Mutating an antibody Fv against a Campylobacter lari BspA family protein

The target is a BspA family leucine-rich repeat surface protein from Campylobacter lari.

Target sequence: MIEDEINLKDIDTRFITDMSELFKNSTRSDFKGLKYWDVSNVKSMASMFEGCENFNQDLSSWDVSNVKSMASMFEGCENFNQDLSSWDTSKVDYMHKMFRNCHKLDKSIAQKWKLEQDYLF

Starting Fv, numbered sequentially along each chain: VH: EVQLVESGGGLVQPGGSLRLSCAASGFIFQVYKMNWVRQAPGKGLEWVSYIQPIFGNTYYADSVKGRFTISRDNAKNSLYLQMNSLRAEDTAVYYCARDHENSAHGGTFSHWGQGTLVTVSS VL: DIQLTQSPSSLSASVGDRVTITCQASQDIYGFLNWYQQKPGKAPKLLIYDATSLETGVPSRFSGSGSGTDFTFTISSLQPEDIATYYCQQTFDHDHITFGGGTKVEIK

A model of the two together, with the target as the first chain:
């Protein structure tokens, strides 16, 4: 089912529980289709997009309510500026460095999630 | 029930090659990270390599980089480790391991095979 | 690389004793630490994941605690079947997963 040349939209993600590092340091130029992924069973997104310098996809529609770690998830996504404040992060235990080096991201999300800026950024 | 069965171990000369296989059953193989972990006789555990689901991105311990190649065949529910330029320090039992489905982070090995012994000796 | 120092390297205890094993990380790894049991001639078995979570089917006499750099694994009442070597493992550095050196537990 999963092959090297398939479009992201065509990937069946319903049974995936661990997406940690999935795109870490990816050189992909196109991340379109990610917003349609069913991530409702995912438990870890640690470092999922770490080092994806040009990543800037709107993932606000993702159901992340079962995720336990978002540590370094967008670390090094220097062009990322999407508003994720609508995410239910109540089960997330680890968010350290989630937005480290996200130079274009509004830091007000730290206050919205009641977290210290130095923890997230 | 989850089962992992390794094969392909044996005796090989330094500089030689071996290919290990791991047959998986009882779960949806294609959606899991898969790992090789080794243990030299009388020694501790050492992570060797893992392969991501979906795109098949591969990661290696420094001690094996450039010599070992991990691969998977999702149609056959099989994991492989191609080991080239073998050295005496590669002598170990090699385990196939599947990642945990509830851990907050990858690299937690919830299921292990029985292991296959690789001996690199003159 | 993140080094994990387990202490002690071996111990002997009586049935019913409380057994404590420590694992110290060379840097902050938050709660990204697992504990495995390995009996002679067998593959390792996961007991504790994410520092404190008990794996399904593992007896409640096993527990883990700690965060940051200092972690503890405890057997509240040692049983004969707990004779094994125990390993800690960090998963904080995905590219360089490492294990502790192991602790061999024996019955007096």
């Amino acid at each position: 089912m999963i092959e090297d040349e398939i479009n992201l939209k065509d990937i069946d993600t319903r049974f995936i529980t661990d997406m940690s590092e999935l795109f870490k340091n990816s050189t992909r130029s196109d991340f379109k289709g990610l917003k349609y992924w069913d991530v409702s069973n995912v438990k870890s997104m640690a470092s999922m997009f770490e080092g994806c310098e040009n990543f800037n996809q709107d993932l606000s529609s993702w159901d992340v309510s079962n995720v336990k770690s978002m540590a370094s998830m967008f670390e090094g996504c220097e062009n990322f500026n999407q508003d994720l404040s609508s995410w239910d992060t109540s089960k997330v235990d680890y968010m350290h460095k989630m937005f480290r080096n996200c130079h274009k991201l509004d830091k007000s999300i730290a206050q919205k999630w009641k977290l210290e800026q130095d923890y997230l950024f | 029930e989850v089962q992992l069965v390794e094969s392909g171990g044996g005796l090989v000369q330094p500089g030689g090659s071996l290919r290990l296989s791991c047959a998986a059953s009882g779960f949806i193989f294609q959606v899991y990270k898969m790992n090789w972990v080794r243990q030299a006789p009388g020694k501790g555990l050492e992570w060797v390599s893992y392969i991501q689901p979906i795109f098949g991105n591969t990661y290696y311990a420094d001690s094996v980089k450039g010599r070992f190649t991990i691969s998977r065949d999702n149609a056959k529910n099989s994991l492989y480790l191609q080991m080239n330029s073998l050295r005496a320090e590669d002598t170990a039992v090699y385990y196939c391991a599947r990642d945990h489905e509830n851990s907050a982070h990858g690299g937690t090995f919830s299921h292990w095979g029985q292991g296959t012994l690789v001996t690199v000796s003159s | 690389d993140i080094q994990l120092t387990q202490s002690p390297s071996s111990l002997s205890a009586s049935v019913g004793d409380r057994v404590t094993i420590t694992c110290q990380a060379s840097q902050d790894i938050y709660g990204f630490l697992n504990w495995y049991q390995q009996k002679p001639g067998k593959a390792p078995k996961l007991l504790i994941y994410d520092a404190t979570s008990l794996e399904t089917g593992v007896p409640s006499r096993f527990s883990g605690s700690g965060s940051g750099t200092d972690f503890t694994f405890t057997i509240s009442s040692l049983q004969p079947e707990d004779i094994a070597t125990y390993y800690c493992q960090q998963t904080f550095d995905h590219d360089h997963i490492t294990f502790g050196g192991g602790t061999k537990v024996e019955i007096k």

All structures and mutation effects described here come from computation, and none were measured experimentally.

The first variant is heavy-chain F55Y in CDR-H2, where the phenylalanine sits against target L8, I11, L22 and F23. It is a far poorer predicted binder than the starting design. The tyrosine cannot be placed reliably, so its contacts are unknown, but this greasy patch probably offers a buried hydroxyl nothing to hydrogen bond with.

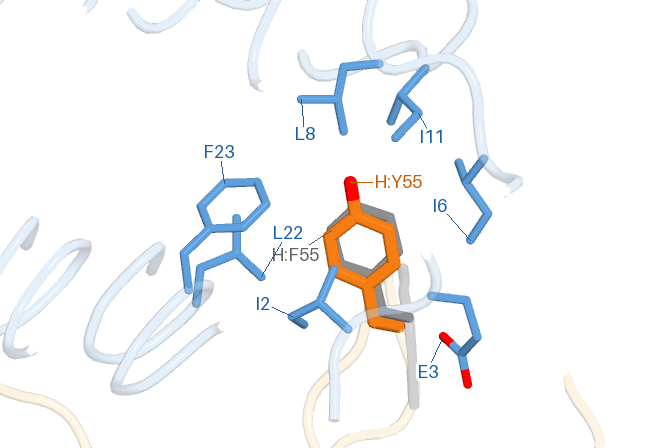
Heavy-chain F55Y, with the old side chain in gray, the new one in orange, and target residues including L8, I11, L22 and F23 in blue. Only one of the repeated predictions is pictured each time, with dashes for its possible hydrogen bonds; the discussion ignores those that don't recur across predictions.

Heavy-chain K33Y replaces a CDR-H1 lysine that lies against target D18, forms a salt bridge with it, and hydrogen bonds to the side chain and backbone of target S20. The predicted effect is negative. Tyrosine keeps the packing and the backbone bond but loses the salt bridge and the side-chain bond, and heavy-chain Q52 loses its own bond to target S20. The positive charge likely matters beside this aspartate.

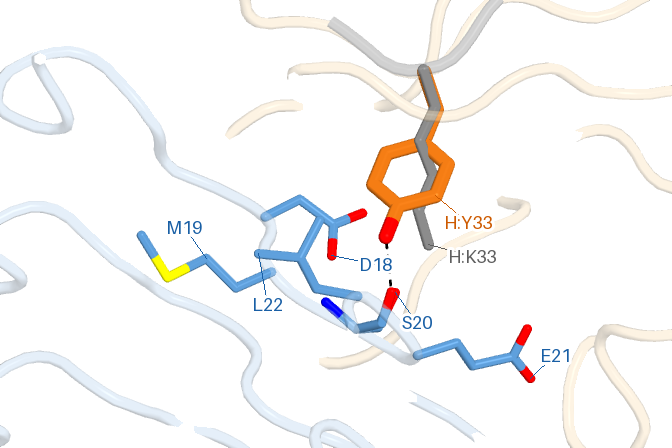
Heavy-chain K33Y beside target D18, S20 and E21.

Heavy-chain H105Q changes a CDR-H3 histidine resting on target A46. Predicted binding is about the same, so the starting design remains the running best. Glutamine only grazes target S44, A46 and S69, suggesting that the ring's packing contributes little.

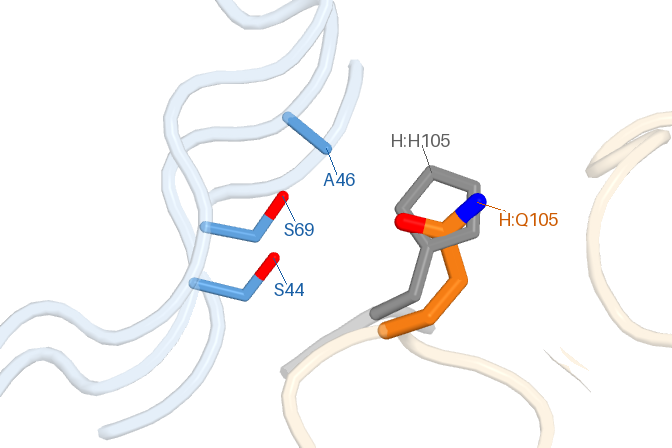
Heavy-chain H105Q near target S44, A46 and S69.

In the same loop, heavy-chain S103E replaces a serine that just brushes target K43 and S44. This is computed to be strongly unfavorable. The model gives no dependable placement for the glutamate, so contacts cannot explain the loss. The loop may lack room for a larger, charged residue here.

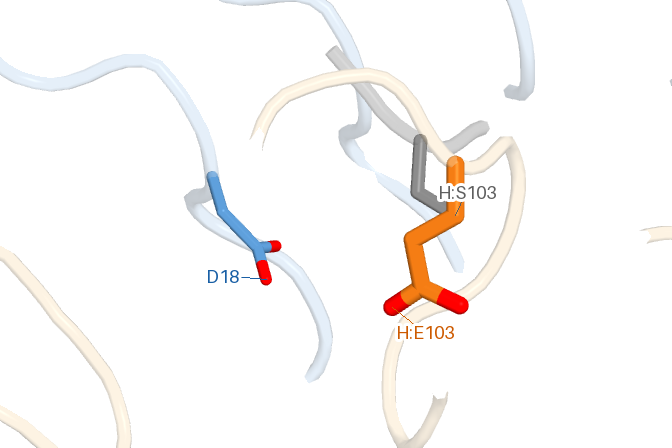
Heavy-chain S103E with target D18.

Heavy-chain H105M returns to the histidine on target A46. The predicted effect is neutral, and the mutation is not kept. Methionine covers the same alanine, and together with the glutamine result this suggests a tolerant position.

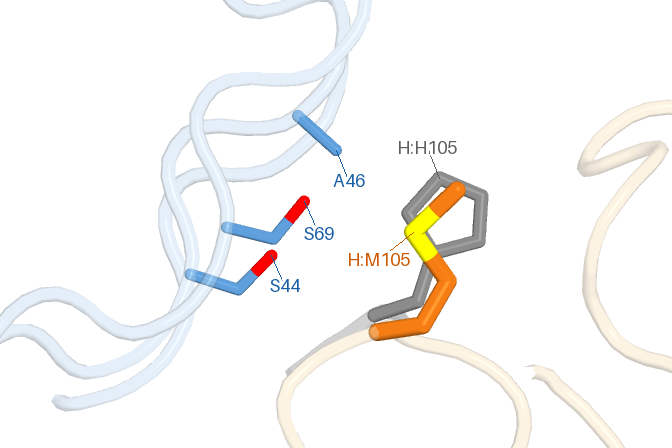
Heavy-chain H105M near target S44, A46 and S69.

Heavy-chain D99N alters a CDR-H3 aspartate that lies close to another negative charge, target D18. The variant is a better predicted binder and becomes the running best. Asparagine hydrogen bonds to target D18, while heavy-chain Q52 gains packing against target L22 and heavy-chain H105 against target Y94. The likely reason is that an amide of nearly the same shape turns a repulsion into an attraction.

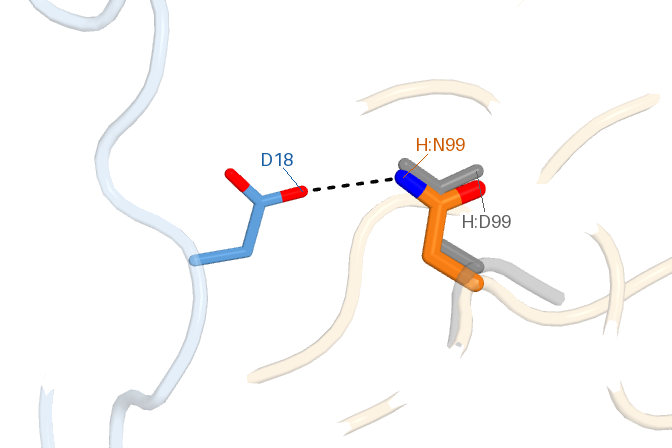
Heavy-chain D99N beside target D18.

With D99N carried forward, heavy-chain Q52W replaces the CDR-H2 glutamine that bonds to the backbone of target S20 and leans on target L22. By the model, this variant is much less likely to bind. Tryptophan spreads over target D18, M19, S20 and L22, and heavy-chain N57 gains a bond to the target L22 backbone, but the glutamine's hydrogen bond is gone. The added contact apparently cannot pay for putting a bulky ring into a partly polar site.

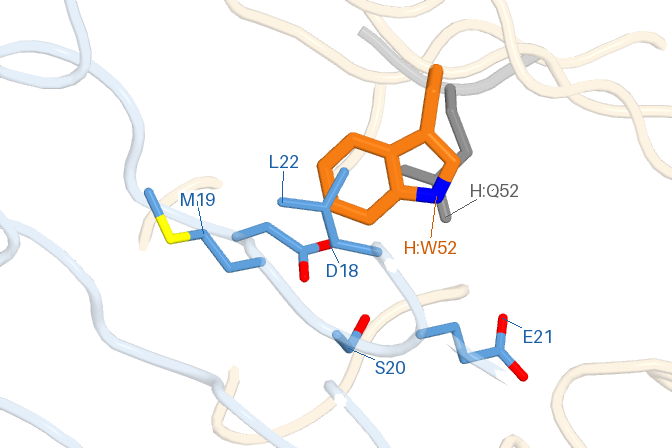
Heavy-chain Q52W with target D18, M19, S20 and L22.

Light-chain G31T adds a side chain to a CDR-L1 glycine that has only slight contact with target Y94. The mutation is expected to hurt badly. Threonine lies against that tyrosine and hydrogen bonds to it, but light-chain F32 loses its packing there, and heavy-chain F55 loses contact with target E3. The branched side chain may disturb a loop shape that lets the neighboring phenylalanine reach the target.

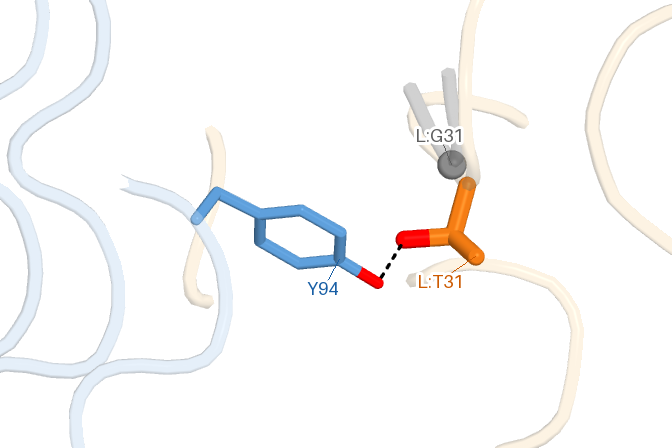
Light-chain G31T beside target Y94.

Heavy-chain N102E changes a CDR-H3 residue whose backbone hydrogen bonds to target K68. Predicted binding stays level with the running best, so asparagine is retained. Glutamate keeps the backbone bond and adds a salt bridge to the lysine, while heavy-chain E101 loses its packing against target T17. These changes may cancel, or the bridge may be too exposed to water to be worth much.

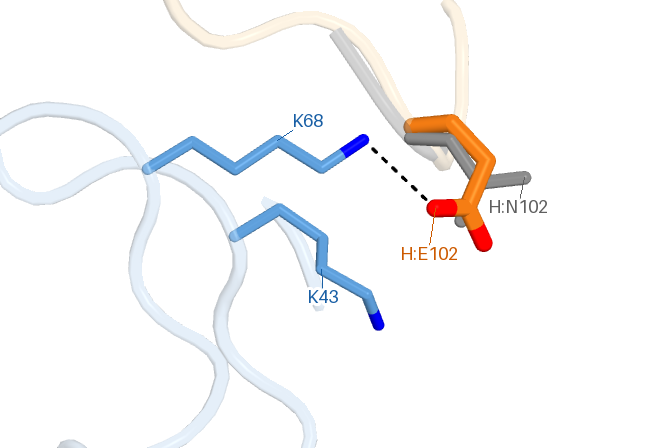
Heavy-chain N102E near target K43 and K68.

Light-chain D95A removes a CDR-L3 carboxylate that forms a salt bridge with target K24 but also sits near the like charge of target E21. The computed effect is negligible, and the running best stands. Alanine merely skims target E21. Losing an attraction and a repulsion together plausibly comes out even.

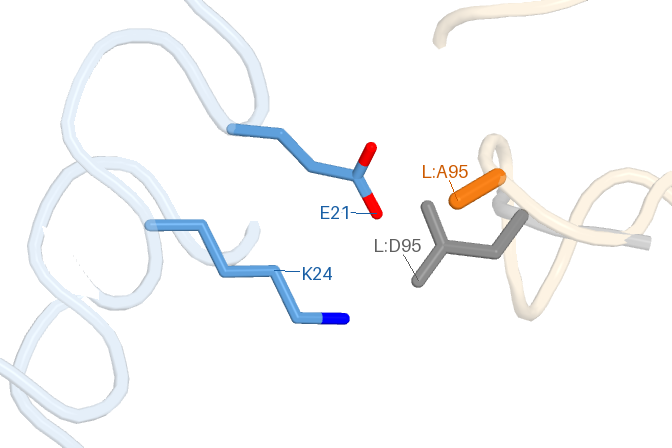
Light-chain D95A with target E21 and K24.

Next door, light-chain H94Y replaces a histidine that rests on target E21 and hydrogen bonds to it. The variant is about as likely to bind as the running best, by the model, and is not adopted. The new ring contacts target E21 and A46 without the hydrogen bond, so extra packing may just offset the lost polar contact.

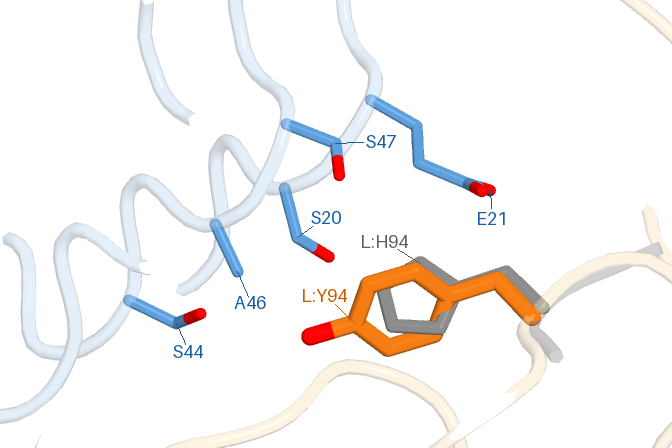
Light-chain H94Y near target S20, E21 and A46.

Light-chain D95E lengthens the acid that lies near target E21 and pairs with target K24. It is expected neither to help nor to hurt, so aspartate stays. Glutamate preserves the salt bridge and no longer sits close to target E21, which hints that this repulsion is mild.

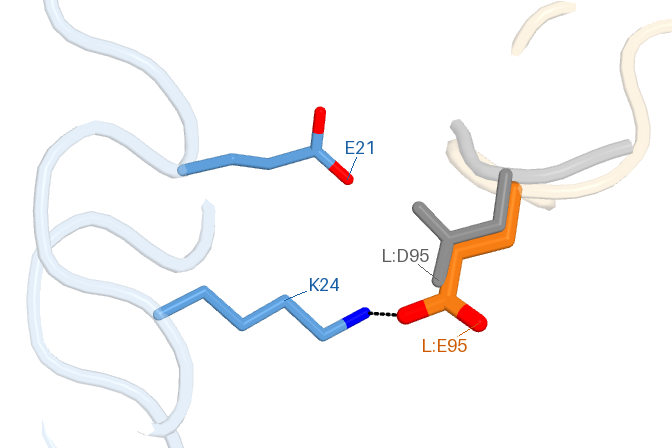
Light-chain D95E with target E21 and K24.

Light-chain D50N neutralizes a CDR-L2 aspartate that scarcely reaches target Y94. The predicted effect is strongly negative. Asparagine makes no consistent target contact, heavy-chain N99 loses its bond to target D18, and heavy-chain H105 shifts from target Y94 to A46. The damage seems indirect, perhaps because the aspartate helps position CDR-H3.

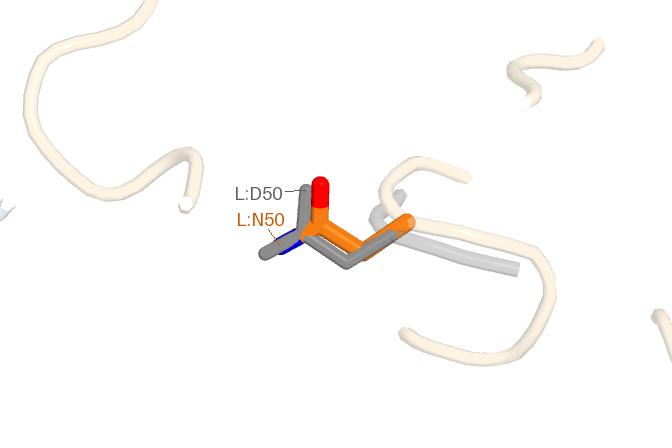
Light-chain D50N, with no target residue close enough to draw.

Light-chain H94M puts a flexible, nonpolar side chain in place of the histidine that touches and hydrogen bonds to target E21. This is computed to be favorable, and the variant becomes the running best. Methionine gives up the hydrogen bond and lies along target S20 and E21, while heavy-chain H105 loses its packing against target Y94. Since tyrosine also drops the bond but brings no gain, the benefit probably comes from methionine fitting this surface better than either ring.

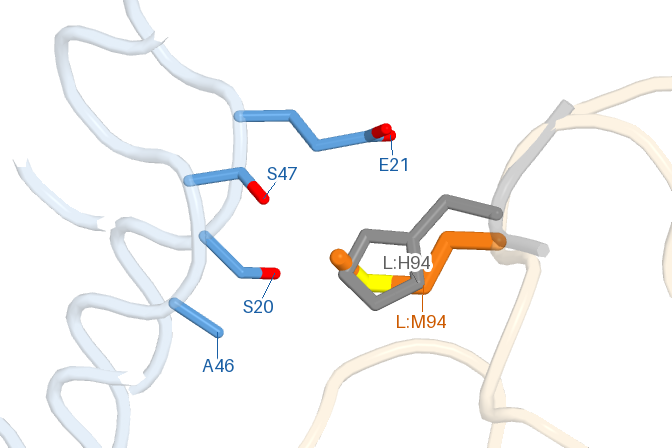
Light-chain H94M near target S20, E21, A46 and S47.

On that background, light-chain D95S replaces the aspartate that pairs with target K24 near target E21. Predicted binding is essentially unchanged, and the mutation is left out. Serine trades the salt bridge for a hydrogen bond to target E21, apparently an even exchange.

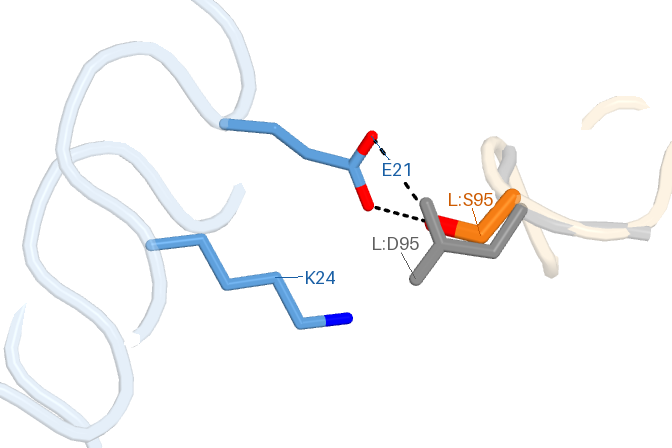
Light-chain D95S with target E21 and K24.

The best design overall carries heavy-chain D99N and light-chain H94M. It is a far better predicted binder than the starting Fv, and its interface is modelled with confidence.

Final sequence: VH: EVQLVESGGGLVQPGGSLRLSCAASGFIFQVYKMNWVRQAPGKGLEWVSYIQPIFGNTYYADSVKGRFTISRDNAKNSLYLQMNSLRAEDTAVYYCARNHENSAHGGTFSHWGQGTLVTVSS VL: DIQLTQSPSSLSASVGDRVTITCQASQDIYGFLNWYQQKPGKAPKLLIYDATSLETGVPSRFSGSGSGTDFTFTISSLQPEDIATYYCQQTFDMDHITFGGGTKVEIK

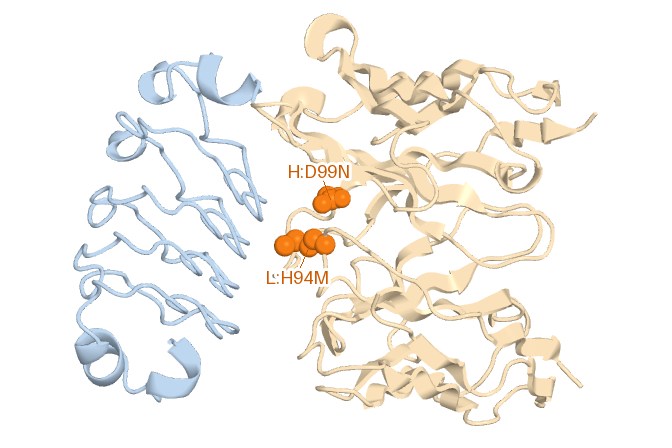
The final complex, with the target in pale blue, the binder in pale orange, and heavy-chain D99N and light-chain H94M as orange spheres.

The predictions favor a binder that covers the target's hydrophobic patch with nonpolar side chains: heavy-chain I28 and V31 around target F15 and I16, and heavy-chain I54 and F55 around target L8, I11, L22 and F23. At target D18 and S20, they favor a positive charge at heavy-chain 33 and neutral amides at heavy-chain 52 and 99. Heavy-chain Y50 hydrogen bonds to target E21, where a flexible methionine does best among the residues tried at light-chain 94. The modelled interface also rests on CDR-H3 backbone bonds to target S44 and K68, and on the aromatic light-chain Y30 and F32 against target Y94 and H96.

Heavy-chain 102 and 105 and light-chain 95 accept the replacements tried without predicted gain. On the heavy chain, the predictions argue against tyrosine at 33 or 55, tryptophan at 52, and an acid at 99 or 103. On the light chain, they favor keeping G31 and D50, which hardly contact the target but may hold other residues in place.